# Fitting a minibinder to a Bacteroidota four helix bundle protein

The site on this four helix bundle protein from Bacteroidota posed a mixed chemical problem. Phenylalanine, isoleucine and leucine side chains offered a greasy surface, but charges of both signs lay alongside them. A binder had to cover the nonpolar groups without stripping the polar ones of water and leaving them unpaired.

Target sequence: MNEVASNVIPDRTFRFAQKIVGLCRWLQQEKKEYVLSKQLLRSGTSIGANSREAQEAESKADFIHKFSIANKESIETNYWLELLEASELILDYPDYQEVMEEGKEIKNILTSIIRTSKGVRKS

Starting minibinder, 65 residues: MEEEIEEFLKIIGDDDAEELFEDIKKAAKESEGKSESRRRIIKEFLQAFLFFVRRQAKKKEAKKQ

Modelled complex:
Amino acid sequence: MNEVASNVIPDRTFRFAQKIVGLCRWLQQEKKEYVLSKQLLRSGTSIGANSREAQEAESKADFIHKFSIANKESIETNYWLELLEASELILDYPDYQEVMEEGKEIKNILTSIIRTSKGVRKS
Amino acid sequence: MEEEIEEFLKIIGDDDAEELFEDIKKAAKESEGKSESRRRIIKEFLQAFLFFVRRQAKKKEAKKQ
């Protein structure tokens, strides 16, 4: 009862998407950066979107597929964030380190779960 | 939440879905004592999986009619 009520709000991937929107808006407004920010916005918000689509999956294969897409988007998101940091485009954004840390956490967990669930083949 | 998932999995009777649940539970166990962010992400996966198996169980019971 209480856990359901207290945890309905914290979809971490949705909250992460909100942070990505804020960062991308800041990049466009304060840095006039429109190219990388557009890529980051698409990939960063797609993680949570695919997670929600998995709730509506019609099969186990569809469920795993949606989370596999979320994992791929998390890897891309971390690439854009690292590129923006290396390019010194986000260093003066107040919460950029927190955004990067959350991106890494999401990616690491998604990668671990998806690799295990797909029965990673030894080669 | 895990008890609810187990009940729906019994209705579905699908080994692959049970394996996925075990993988998520393993990740959840490894997250104990870790950051709050990591634990919340794992919980989000558990919630998504709960909704998925609930739907699958309802579909299986509807097909029996």

All structures and binding effects described here were computed and would need testing in the laboratory. The starting design could not be placed reliably on the target.

## 1. A27E and F49Y

The first variant combined A27E in binder helix 2 with F49Y in helix 3, and the modelled interface deteriorated. Both swaps added polarity, one a carboxylate and the other a hydroxyl. Neither design had a dependable pose, so contacts could not explain the decline.

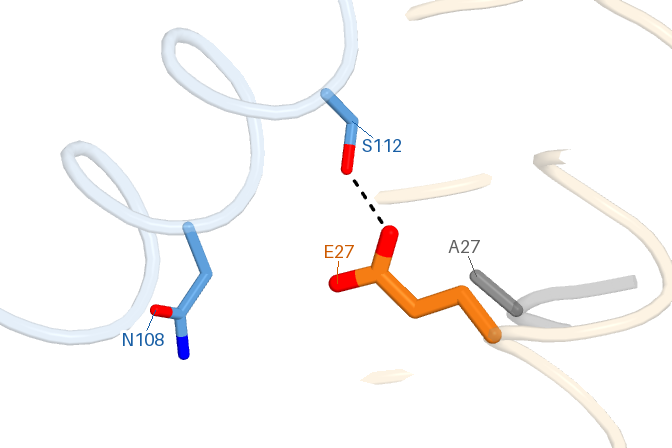
A27E near target Asn108 and Ser112, with the old binder laid onto the new pose, the old side chain gray, the new one orange and target residues blue. Dashes in these pictures mark polar contacts in a single prediction; the text counts only contacts that most of the models share.

## 2. F49Y and R55Q

Pairing F49Y with R55Q, also in helix 3, made the modelled interface deteriorate relative to the start. Glutamine removed a positive charge, but the binder's placement remained too uncertain to say what either side chain met.

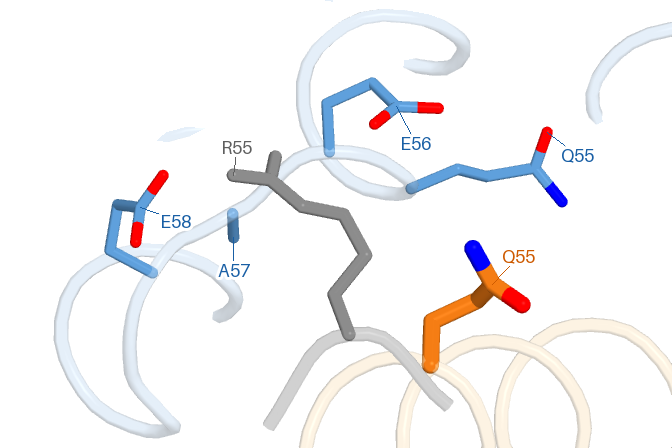
R55Q beside target Gln55, Glu56, Ala57 and Glu58.

## 3. D16E and I41L

With D16E in helix 2 and I41L in helix 3, the modelled interface stayed about the same. These conservative swaps lengthened an acid and moved a nonpolar branch. No trustworthy pose emerged, and the starting sequence remained the best design so far.

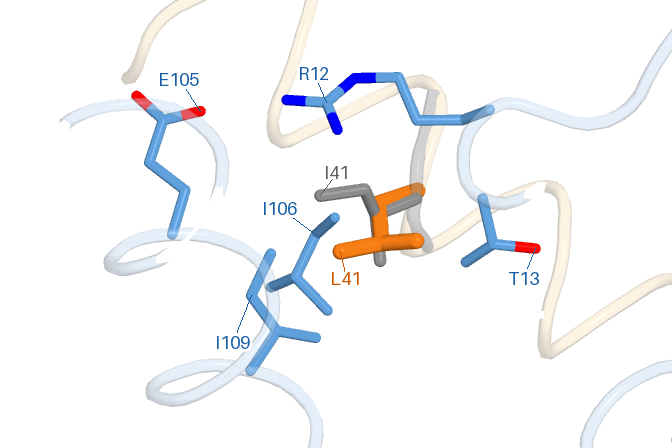
I41L among target Arg12, Thr13, Glu105, Ile106 and Ile109.

## 4. E44R and A48G

Helix 3 received E44R and A48G, and the modelled interface deteriorated. The first swap reversed a charge, while the second introduced glycine, which tends to destabilize helices. Either might have hurt, but there were no reliable contacts to consult.

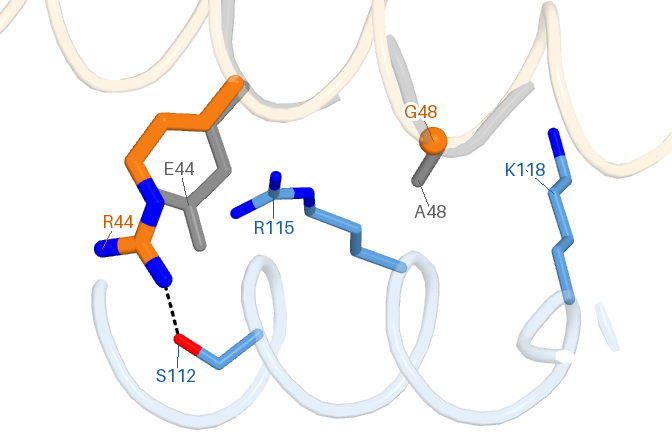
E44R and A48G with target Ser112, Arg115 and Lys118, the old binder laid onto the new pose.

## 5. R40E and R55K

When R40E and R55K entered helix 3, the modelled interface improved. The binder now took a well-defined position. Its Glu40 rested against target Arg12 and formed salt bridges with Arg12 and Arg15. Farther along the helix, binder Lys55 paired with target Glu56 and Glu58 and hydrogen-bonded to the Glu56 backbone.

An acid plausibly suited the target's arginines better than another arginine had, although the swaps were not tested separately. Both were carried forward.

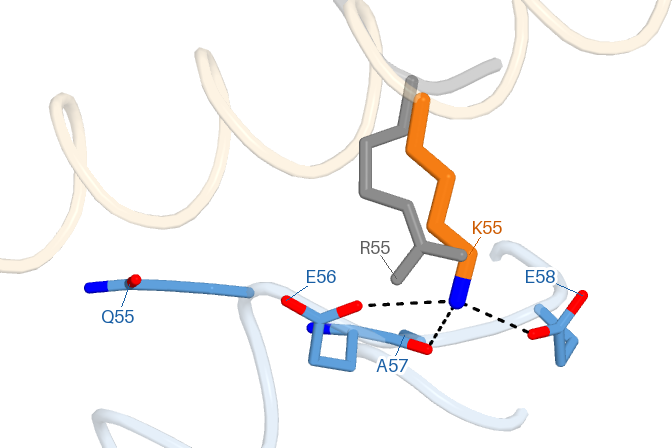
R55K beside target Gln55, Glu56, Ala57 and Glu58.

## 6. E44D

The lone swap E44D in helix 3 caused the modelled interface to deteriorate sharply. Binder Glu44 had lain against target Asp11 and Thr13, hydrogen-bonding to the backbone of Arg12 and Thr13 and to the side chains of Thr13 and Ser51. With aspartate, the pose became uncertain. Because the charge was unchanged, the likely problem was reach: aspartate is one methylene shorter.

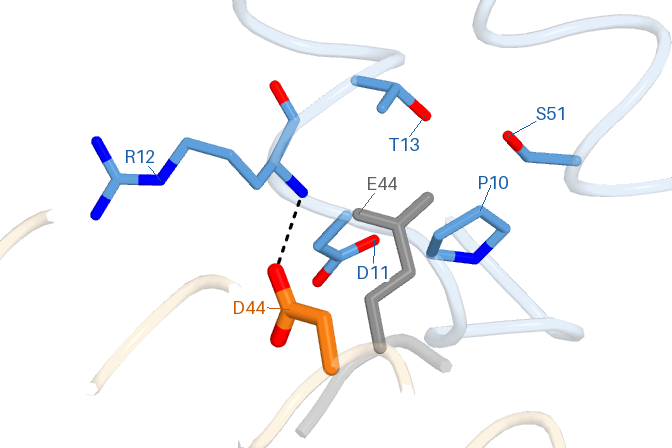
E44D near target Asp11, Arg12, Thr13 and Ser51.

## 7. E19Q and E44D

Combining E44D with E19Q in helix 2 also made the modelled interface deteriorate greatly. Binder Glu19 had made no lasting contact with the target, and neutralizing it did not restore a dependable pose. The shortened acid at position 44 was again the probable cause.

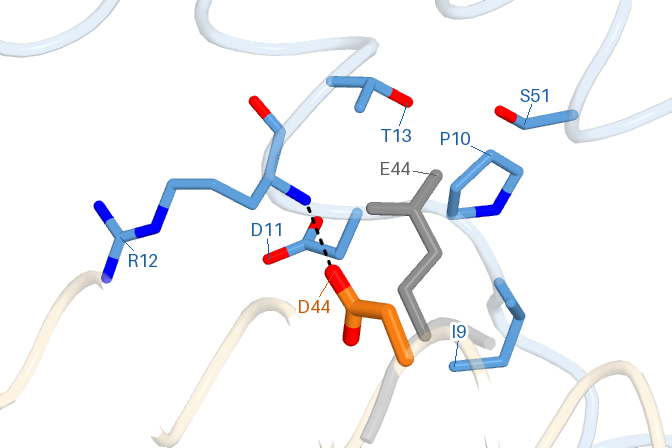
E44D with target Ile9 through Thr13 and Ser51.

## 8. S35N

The modelled interface deteriorated after S35N, in the loop before helix 3. Binder Ser35 had only grazed target Glu105, yet the asparagine variant could not be positioned with confidence. So faint a contact did little to explain the result.

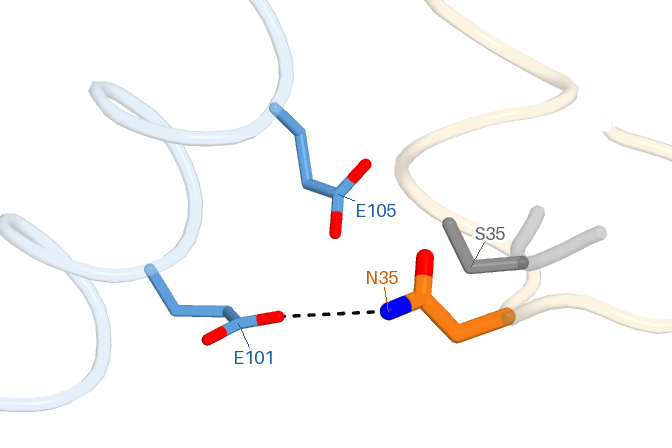
S35N near target Glu101 and Glu105.

## 9. S35I and R38V

This variant joined S35I in the loop to R38V in helix 3, and its modelled interface deteriorated. Binder Ile35 brushed target Glu105 as serine had, and binder Val38 met target Ile109 as arginine had. The unchanged partners offered no clear reason, and neither swap was kept.

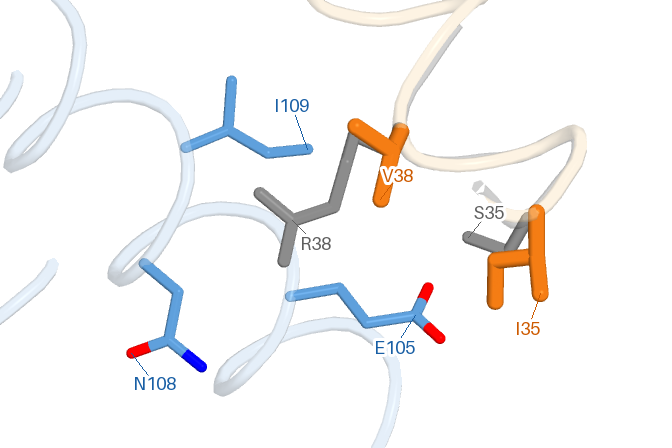
R38V and S35I with target Glu105, Asn108 and Ile109.

## 10. S37T

With S37T, near the start of helix 3, the modelled interface improved. Binder Ser37 had hydrogen-bonded to target Glu105. Threonine preserved that bond and also nestled against target Arg12 and Glu105, suggesting that its extra methyl group filled spare room while the hydroxyl kept its job. Thr37 became part of the best design so far.

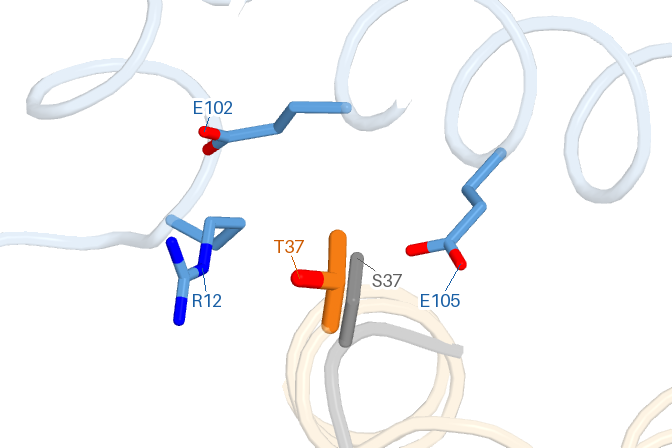
S37T among target Arg12, Glu102 and Glu105.

## 11. E44K and K55G

A large deterioration of the modelled interface followed E44K and K55G in helix 3. Lysine could not accept hydrogen bonds as binder Glu44 could around target Thr13, and glycine had no side chain to reproduce the salt bridges to target Glu56 and Glu58. The pose became unreliable, and either swap could have contributed. Any attraction between the new lysine and target Asp11 was apparently insufficient.

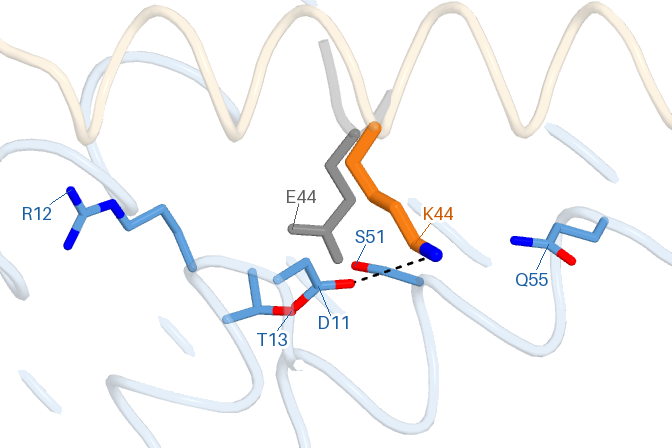
E44K near target Asp11, Arg12, Thr13, Ser51 and Gln55.

## 12. Q56M

Q56M, late in helix 3, left the modelled interface essentially level. Binder Gln56 had hydrogen-bonded to the backbone of target Glu58, whereas methionine found no steady partner. That bond seemed to contribute little, perhaps because water could replace it. Glutamine stayed.

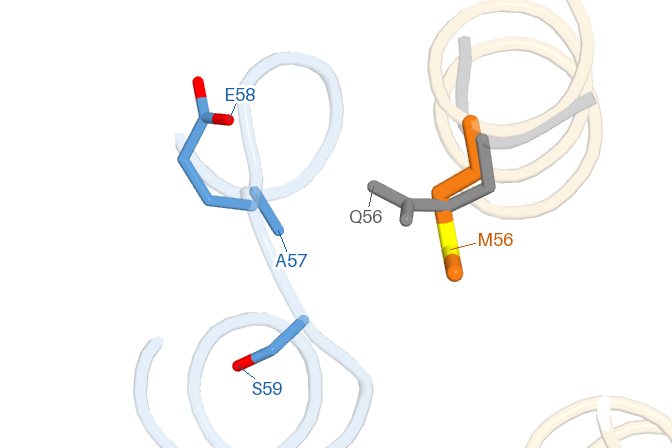
Q56M beside target Ala57, Glu58 and Ser59.

## 13. T37Y and F45N

After T37Y and F45N in helix 3, the modelled interface deteriorated severely. Binder Phe45 had sat against target Phe67, Leu110 and Ile113, a greasy patch ill suited to a small polar amide. Meanwhile, tyrosine put a bulky ring where threonine had fitted against target Arg12 and Glu105. No dependable pose remained, and the two effects could not be separated.

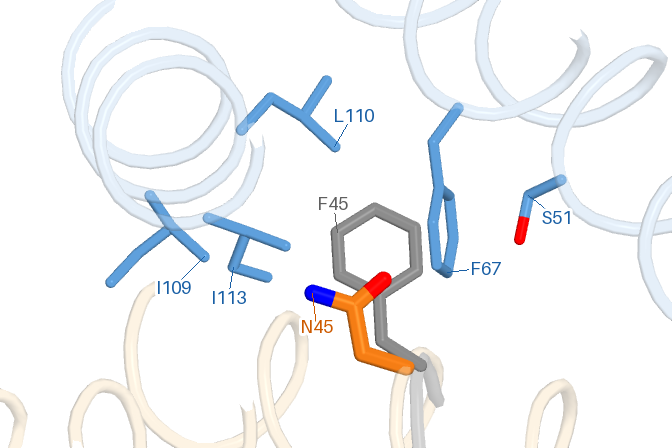
F45N with target Phe67, Ile109, Leu110 and Ile113, the variant laid onto the earlier design's pose.

## 14. A27L and F51I

A27L in helix 2 came with F51I in helix 3, and the modelled interface improved greatly. Binder Ala27 had touched target Ile113, while the longer leucine reached both Ser112 and Ile113. Binder Ile51 leaned on target Gln55, as phenylalanine had.

Other contacts shifted too. Binder Ile24 gained contact with target Thr116, binder Leu20 left target Phe63, and binder Glu44 lost its hydrogen bonds to target Ser51 and the Arg12 backbone. Fuller packing along helix 2 may have outweighed those losses, but the gain belonged to the pair of swaps. Both were kept.

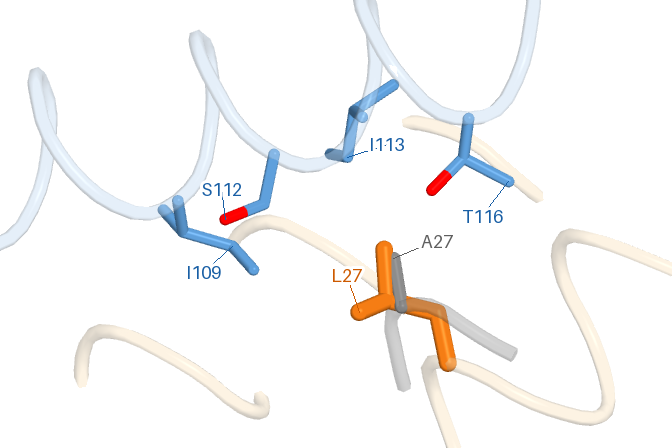
A27L among target Ile109, Ser112, Ile113 and Thr116.

## 15. E44D

On this updated helix 3, E44D made the modelled interface deteriorate. The pose remained readable this time. Binder Asp44 hydrogen-bonded to the backbone of target Arg12, but gave up glutamate's packing and hydrogen bonds with target Thr13 while staying near the like charge of Asp11. The shorter acid probably kept the repulsion with less to offset it.

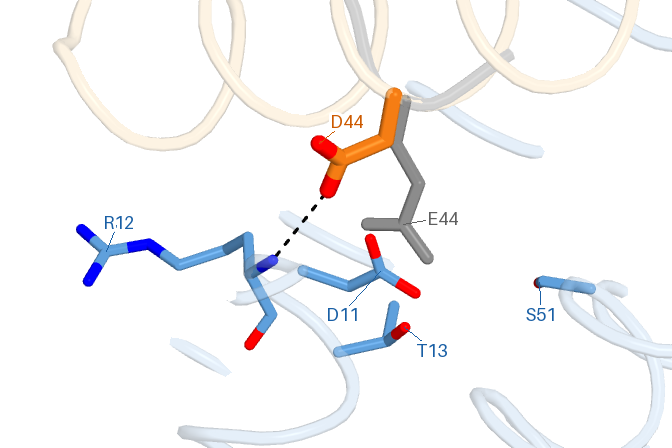
E44D beside target Asp11, Arg12, Thr13 and Ser51.

## 16. T37H

The helix 3 swap T37H brought a deterioration in the modelled interface. Histidine touched target Arg12, Glu102 and Glu105 but lacked threonine's hydrogen bond to Glu105. Although binder Glu44 regained its bond to the target Arg12 backbone, a compact hydroxyl-bearing residue at position 37 appeared more useful than a broader ring.

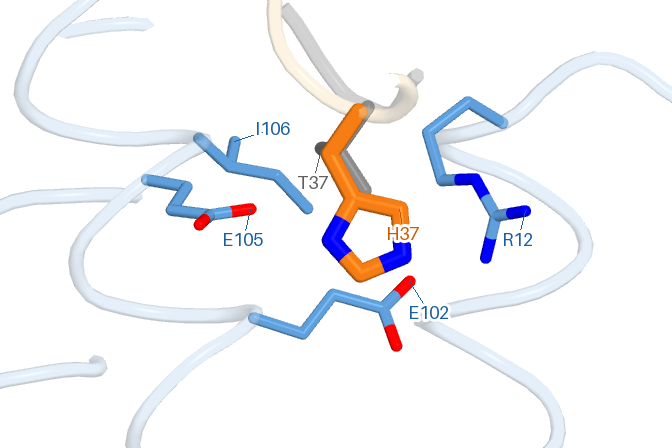
T37H among target Arg12, Glu102, Glu105 and Ile106.

## 17. A17L

The modelled interface held roughly steady with A17L in helix 2. Leucine settled against target Lys60, which alanine had only skimmed. However, binder Asp16 lost contact with that lysine, and binder Leu20 with target Ile64. The gain and losses may have cancelled, and the swap was not kept.

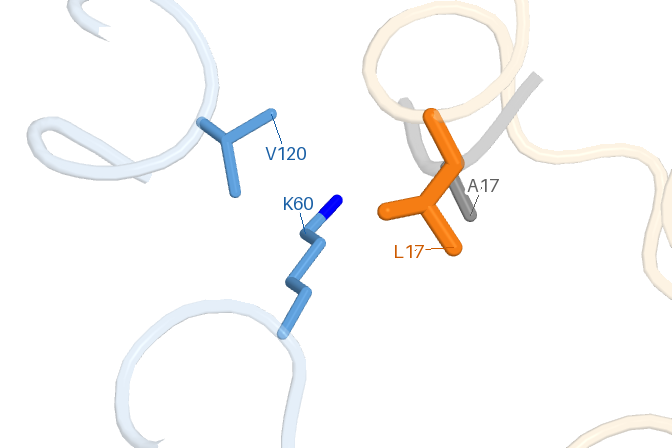
A17L near target Lys60 and Val120.

## What this target wants from a binder

The best design overall was variant 14, carrying A27L, S37T, R40E, F51I and R55K. Its modelled interface was greatly improved over the start and was predicted with confidence.

Final sequence: MEEEIEEFLKIIGDDDAEELFEDIKKLAKESEGKSETRREIIKEFLQAFLIFVRKQAKKKEAKKQ

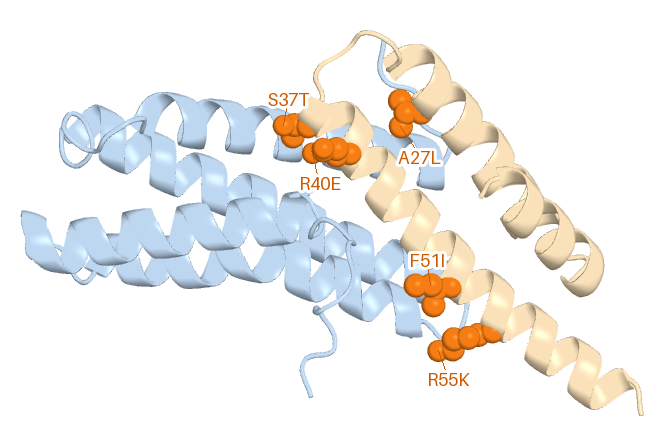
The final complex, with the target pale blue, the binder pale orange and side chains that differ from the start shown as orange spheres.

The predictions favored a nonpolar core carried by helix 3. Binder Ile41 and Ile42 covered the area around target Ile109, while binder Phe45, Ala48, Phe49 and Phe52 gathered around target Phe63 and Phe67. From helix 2, binder Leu20, Ile24 and Leu27 extended the cover to target Ile64, Thr116 and Ile113, respectively. These roles rested on modelled contacts and paired swaps, as did the preference for an acid at binder position 40, facing target Arg12 and Arg15, and lysine at 55, facing target Glu56.

Single swaps gave the clearest guidance: threonine at binder position 37 to pack and bond with target Glu105, and glutamate at 44 to reach target Thr13. Paired swaps cautioned, less decisively, against a positive charge at binder position 44 or a small polar residue at 45. Most directly, the predictions favored avoiding asparagine at 35, histidine at 37 and a shortened acid at 44.